User: The target is a bacterial YopX domain-containing protein, possibly just one domain of it, and the binder is a nanobody.

Target sequence: MGKKWPTNENIHIGGIFKETFRDECGSSCAFYQVVGKRAKTLVELRPIRGEDFVDETCNLGLGQVLVRPLPGQFFEDAEIITVGVCTPSAIDGRNWLHGRGEDSWRCFSEMRDGEIAHLSGYDGFYAIDKLKKEGKLPS

Starting nanobody: EVQLVESGGGLVQAGGSLGLSCSASGLISSENPMGWYRQAPGKQREFVARIYSSGTAYYADTVKGRFTISRDNAKNTVYLQMNSLKPEDTAVYYCSSRYLGGIQYWGQGTLVTVSS

Backbone model:
């Protein structure tokens, strides 16, 4: 018979996933929350906001900034995206999702409770300037 | 739903100047960083400049002092003023915008040719 294909059974509504981008300008990320499941194999994601912050581990000279996802804080104008399910990571058991069609190159990794993402480079420098202007960092 | 349309490309002599523009439509682009990348034949796409909604701008070292990025948030338009152009600046220039902090959108590109 055929192989068992990955299903959305272990993907929970409200689960948080991230997408990471890296290039010569540094790294950045985006957060998504599961808002639906369709068929046995599909998941619906909505983009959510994140909160930038720093602690003593950040190298501000490299634009390093920490980012936590903000569950329920959706971008109202953002389209819901439908994604497929990957086989979970054999290394750490993380669930992964993948884009479909022309977006099949996109990968989304599950975030565990309390897990923090990071920025570096230009997006990080911009975030640091904002935090300074908001009084959350010394000038 | 996001569309980016570049204009302003063309042929220019070395030492000359050229202005590019890019109009964005779709979601709220004033919250998104916008920028320019370029790709010469046989090379990977490379960063040129990025501007944030605050007006803060960053440049690749190869263009600093010669190129200026600016944006008009009311028109959802980003501009790239290119001065002191060199043959090495010949490339297809792509406008970019980062939707919602993650997805990067690209225009179809506009060709800039700098002749010696």
């Amino acid at each position: 018979m055929g192989k068992k294909w990955p299903t959305n059974e272990n993907i929970h509504i409200g689960g948080i996933f991230k997408e990471t981008f890296r290039d010569e300008c540094g790294s950045s990320c985006a957060f998504y929350q599961v808002v639906g499941k369709r068929a046995k194999t599909l998941v619906e994601l909505r983009p959510i906001r994140g909160e930038d912050f720093v602690d003593e581990t950040c190298n501000l000279g490299l634009g390093q900034v920490l980012v936590r996802p903000l569950p329920g804080q959706f971008f109202e104008d953002a389209e819901i995206i439908t994604v497929g399910v990957c086989t979970p990571s054999a290394i750490d058991g993380r669930n992964w999702l993948h884009g479909r069609g022309e977006d099949s190159w996109r990968c989304f990794s599950e975030m565990r409770d309390g897990e923090i993402a990071h920025l570096s480079g230009y997006d990080g420098f911009y975030a640091i300037d904002k935090l300074k202007k908001e009084g959350k960092l010394p000038s | 739903e996001v569309q980016l349309v570049e204009s302003g490309g063309g042929l220019v002599q070395a030492g000359g100047s050229l202005g590019l523009s890019c109009s964005a439509s779709g979601l709220i682009s004033s919250e998104n960083p916008m920028g320019w990348y370029r790709q010469a034949p046989g090379k990977q796409r490379e960063f040129v400049a990025r501007i944030y909604s605050s007006g803060t701008a960053y440049y690749a070292d190869t263009v600093k002092g010669r190129f200026t990025i600016s944006r008009d948030n009311a028109k959802n338009t980003v501009y790239l003023q290119m001065n002191s152009l060199k043959p090495e600046d010949t490339a297809v220039y792509y406008c970019s915008s980062r939707y919602l902090g993650g997805i990067q959108y690209w225009g179809q590109g506009t060709l800039v040719t700098v002749s010696s």

What is the site like?

Reply: It spans strands, loops and a helical stretch, mixing aromatic and charged side chains. Numbering runs sequentially along each chain, without an antibody scheme. Every structure and binding outcome here comes from computation, not experiment. Each round is compared with the baseline, the best design so far.

User: What do Y99→F and L100→R do in CDR3?

Reply: Predicted affinity rises, and both enter the baseline. Binder Y99 rests against target A78, and binder L100 against target F75, whereas neither new residue holds a steady contact. The contacts therefore don't explain the gain.

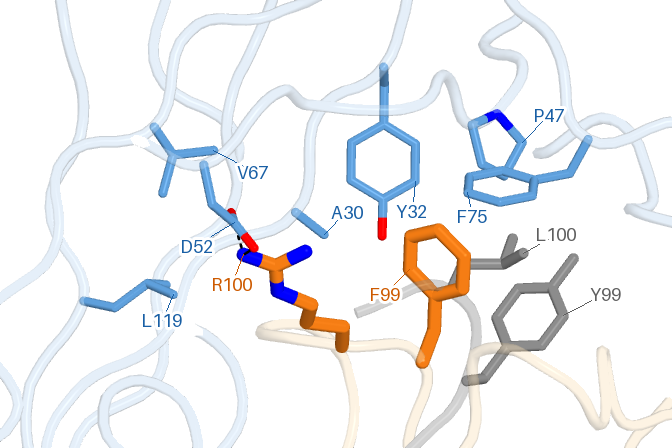
Y99→F and L100→R near target P47, D52 and F75, with old side chains gray, new ones orange and target residues blue. Only one of the repeated predictions is pictured each time, with dashes for its possible hydrogen bonds; only those that persist from model to model count as bonds in the text.

User: How about G101→N with I103→P?

Reply: The modelled interface improves, so both are kept. Binder G101 only grazes target C29 and A30, and binder I103 has no steady partner by now. In a shifted pose, N101 packs against target G50 and V67 and hydrogen-bonds to target D52, while P103 settles on target P47 and F75. Salt bridges also form from binder E31 to target K130 and binder R100 to target E134. The pair seems to reseat the loop, though their shares can't be separated.

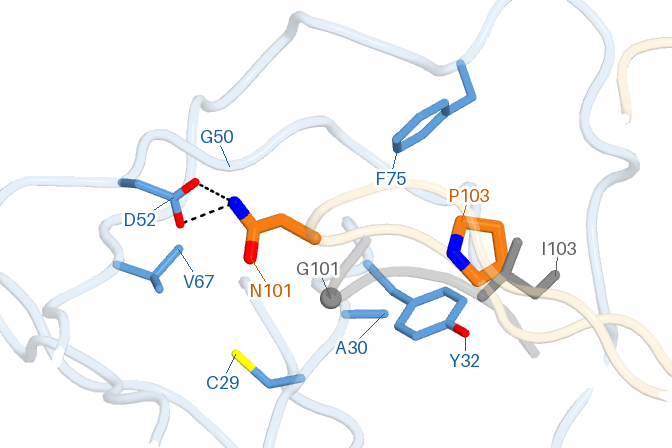
G101→N and I103→P with target G50, D52, V67 and F75.

User: And L27→P in CDR1, together with R98→K?

Reply: This pair is predicted to stabilize the complex and carries forward. Binder position 27 touches target D77 either way. At 98, lysine keeps arginine's packing on target F21 but trades a hydrogen bond to target S28 and a salt bridge with target D123 for a hydrogen bond to the target's C29 backbone. That bond may help, or proline may stiffen CDR1.

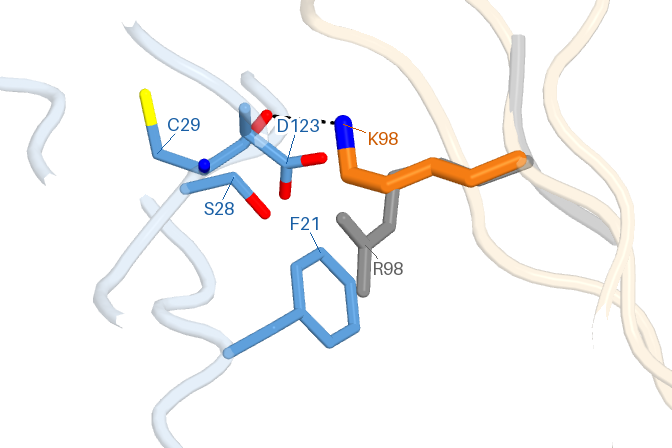
R98→K with target F21, S28, C29 and D123.

User: What happens with Y58→W in CDR2 and N101→I?

Reply: Predicted affinity falls, and the baseline stands. Binder W58 adds target C25 to tyrosine's contact with target Y122. Binder I101 touches more of the target than asparagine does, adding F31 and E51, but cannot hydrogen-bond to D52. Binder K98 also leaves target F21 and C29 for S28 and D123. Covering an acidic group without a polar partner could be costly, though the tryptophan may contribute too.

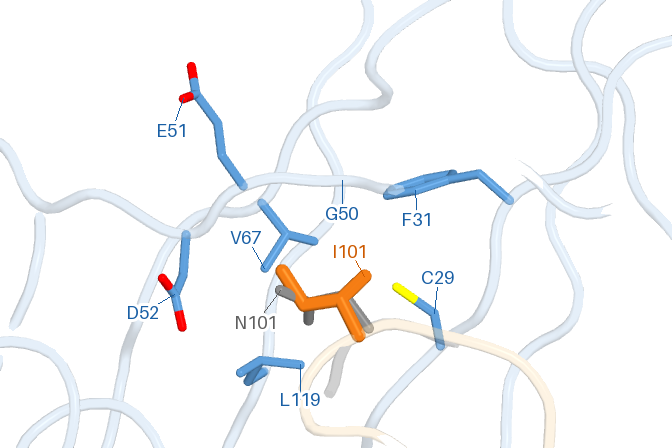
N101→I with target F31, G50, E51, D52 and V67.

User: What about R100→Y alone?

Reply: The modelled interface deteriorates, so arginine stays. In the baseline, binder R100 forms salt bridges with target D52 and E134 and lies against target K130. Tyrosine hydrogen-bonds to D52 and packs on target Y126 and K130, but the salt bridges go. Binder N101 loses its packing as well, and binder K98 its backbone bond. Positive charge appears to suit this spot between acidic residues better than a ring does.

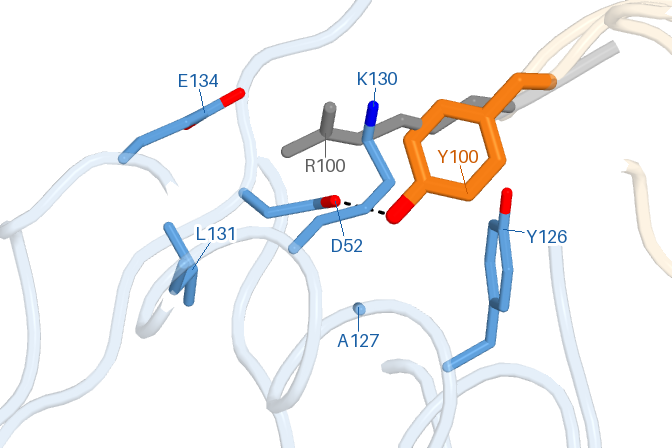
R100→Y with target D52, Y126, K130 and E134.

User: How does P103→N fare?

Reply: It is predicted to be severely damaging and is dropped. Binder P103 sits on target P47 and F75, but with asparagine the binder has no reliable placement. A polar, more flexible residue probably matches that nonpolar patch poorly and may loosen the loop.

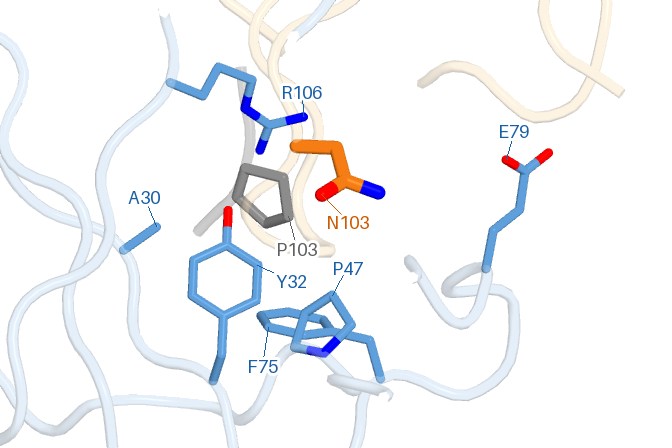
P103→N with target Y32, P47 and F75.

User: And R100→D combined with P103→N?

Reply: Predicted affinity falls sharply, leaving the baseline unchanged. Again the pose is uncertain. Aspartate at binder position 100 would be expected to repel target D52 and E134, arginine's partners, but P103→N causes a large drop by itself, so the charge reversal can't be judged.

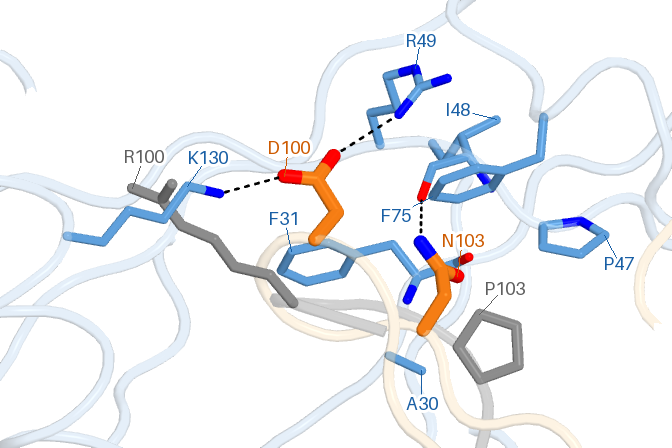
R100→D and P103→N with target P47, F75 and K130.

User: What do Y52→A in CDR2 and G102→F do?

Reply: They are predicted to destabilize the complex greatly, and neither is kept. Binder Y52 packs against target Y122 and Y126 and hydrogen-bonds to target D123, while binder G102 just brushes target F21, C29, A30 and F75. The variant has no dependable pose. Losing the tyrosine or crowding the glycine's space could each be responsible.

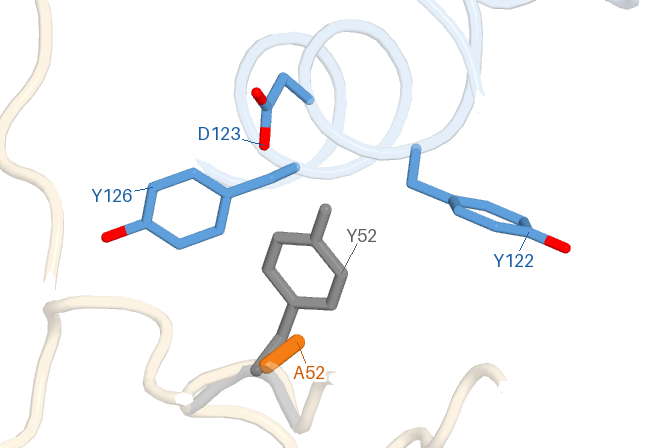
Y52→A laid onto the earlier pose, with target Y122, D123 and Y126.

User: What about G102→F with Q104→L?

Reply: The modelled interface deteriorates markedly, so the baseline holds. Binder F102 does pack on target F75, but L104 only skims target F21, which glutamine lies against. Binder R100 loses its salt bridge to target E134, and binder N101 its contacts with target D52 and V67. Bulk at 102 may displace its neighbours, although the leucine's effect isn't isolated.

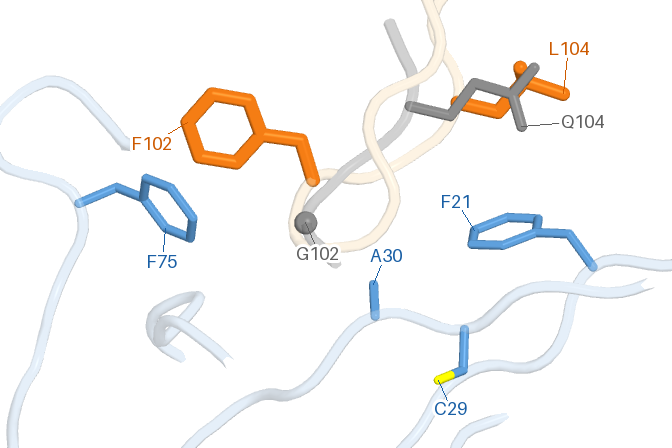
G102→F and Q104→L with target F21, C29, A30 and F75.

User: And Q104→R by itself?

Reply: This replacement is predicted to be advantageous and joins the baseline. Binder residue 104 packs on target F21 both before and after, so the contacts offer no clear reason. Arginine's charge may complement the acidic surroundings, but no new salt bridge appears.

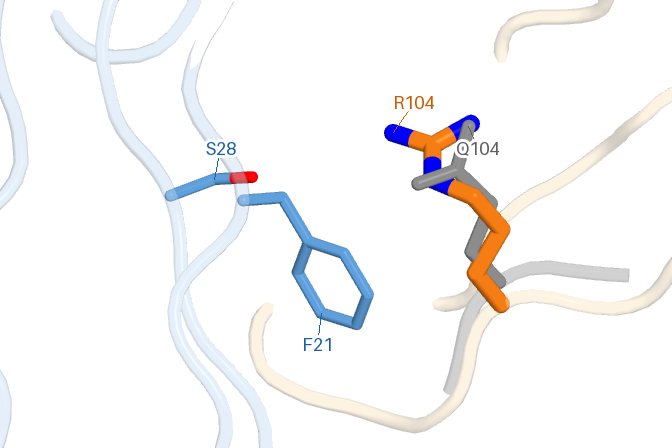
Q104→R with target F21 and S28.

User: What comes of Y52→I with N101→Y?

Reply: Predicted affinity falls steeply, and both are discarded. In the baseline, binder Y52 engages target D123 and Y126, and binder N101 engages target G50, D52 and V67. The variant can't be placed with confidence. Isoleucine lacks the hydroxyl that bonds to D123, and tyrosine may be too large at 101, so either could account for it.

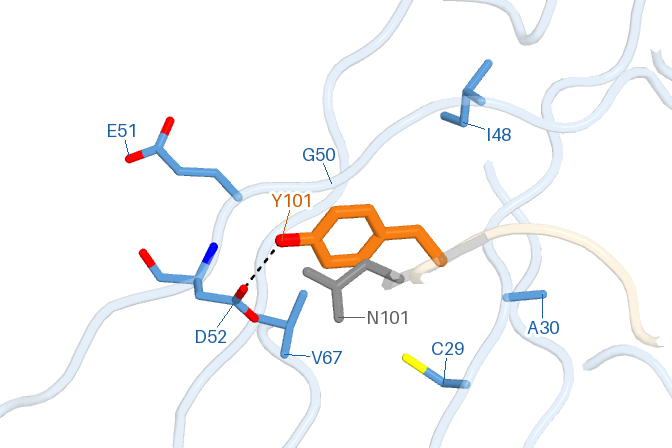
N101→Y with target G50, E51, D52 and V67.

User: How about Y58→V?

Reply: The modelled interface improves, and valine is carried forward. Like the tyrosine, binder V58 contacts target C25 and Y122. The gains lie elsewhere: binder Y52 reaches target C25, binder T56 meets target Y122, and binder R100 meets target Y126. A smaller side chain plausibly lets CDR2 sit closer.

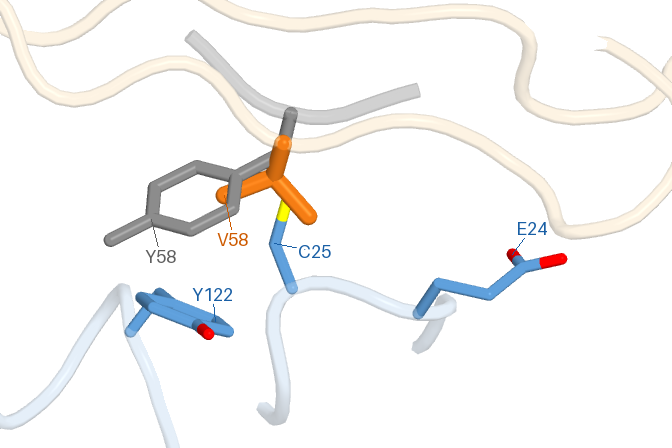
Y58→V with target E24, C25 and Y122.

User: What do P27→L and G102→P do?

Reply: Together they are predicted to be highly damaging, so the baseline remains. Restoring binder L27 preserves the contact with target D77. Binder P102 presses on target F75 where glycine only grazes it, while binder F99 loses its own contact with F75. Binder K98 loses its bond to target C29, and binder R100 comes off target Y126. The loop may need glycine's small size or flexibility, but the change at 27 could also matter.

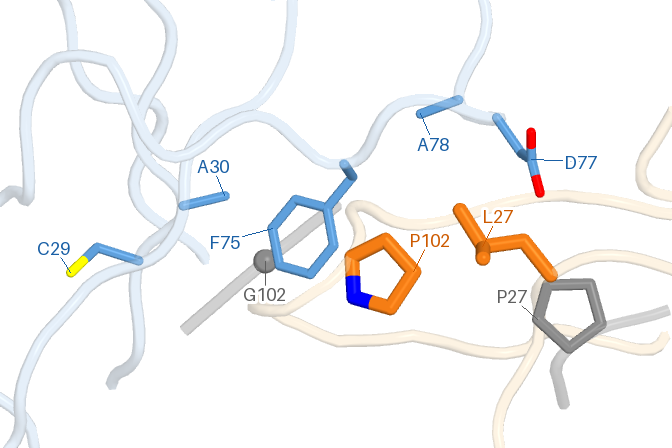
P27→L and G102→P with target C29, F75 and D77.

User: And K98→M?

Reply: It is predicted to destabilize the complex, so lysine stays. Binder K98 packs on target F21 and hydrogen-bonds to the target's C29 backbone. Methionine does neither, making only faint contact with target D123. Binder R104 gains salt bridges with target D23 and D123 and a hydrogen bond to target S28, apparently without making up the loss. This suggests that lysine's charged tip matters.

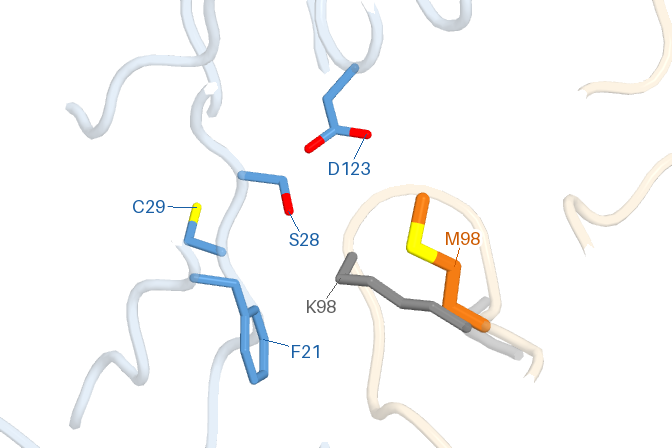
K98→M with target F21, S28, C29 and D123.

User: What about V58→I?

Reply: It is predicted to be tolerated, with about the same affinity, and the baseline keeps valine. Either binder residue packs on target C25 and Y122, so the extra carbon seems to add little.

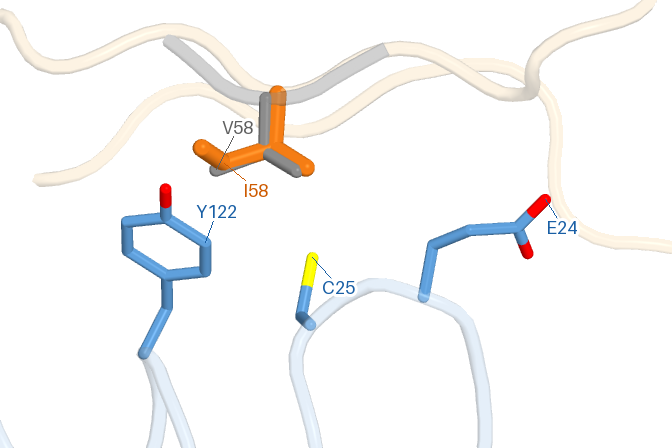
V58→I with target E24, C25 and Y122.

User: Which design comes out best overall?

Reply: The one carrying L27→P, Y58→V, R98→K, Y99→F, L100→R, G101→N, I103→P and Q104→R. Its modelled interface is confident, and its predicted affinity is far above that of the starting nanobody.

Final nanobody: EVQLVESGGGLVQAGGSLGLSCSASGPISSENPMGWYRQAPGKQREFVARIYSSGTAVYADTVKGRFTISRDNAKNTVYLQMNSLKPEDTAVYYCSSKFRNGPRYWGQGTLVTVSS

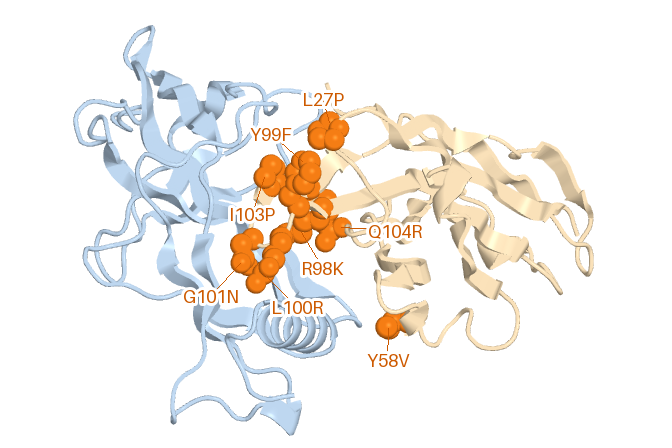
The final complex, with the target pale blue, the binder pale orange and side chains that differ from the start as orange spheres.

User: So what does this target want from a binder?

Reply: The predictions favor a CDR3 that combines positive charge with a close fit. On the binder, that means lysine at 98 for target F21 and the C29 backbone, arginine at 100 between target D52 and E134, proline at 103 on target P47 and F75, and arginine at 104 beside target F21. Asparagine at 101, bonded to target D52, and glycine at 102 also look preferable, though they are only varied alongside other replacements.

In CDR2, the models favor a compact, branched nonpolar residue at 58 against target C25 and Y122. They also support keeping binder Y52 on target D123 and Y126, again from paired replacements only. Unvaried binder residues add salt bridges, R50 with target D23 and D123, and E31 with target K130.

The predictions argue against removing the charge at binder positions 98 or 100, putting asparagine at 103 and, less certainly, enlarging 101 or 102. Extra packing is not expected to help when it costs the polar bonds that hold CDR3 against the target.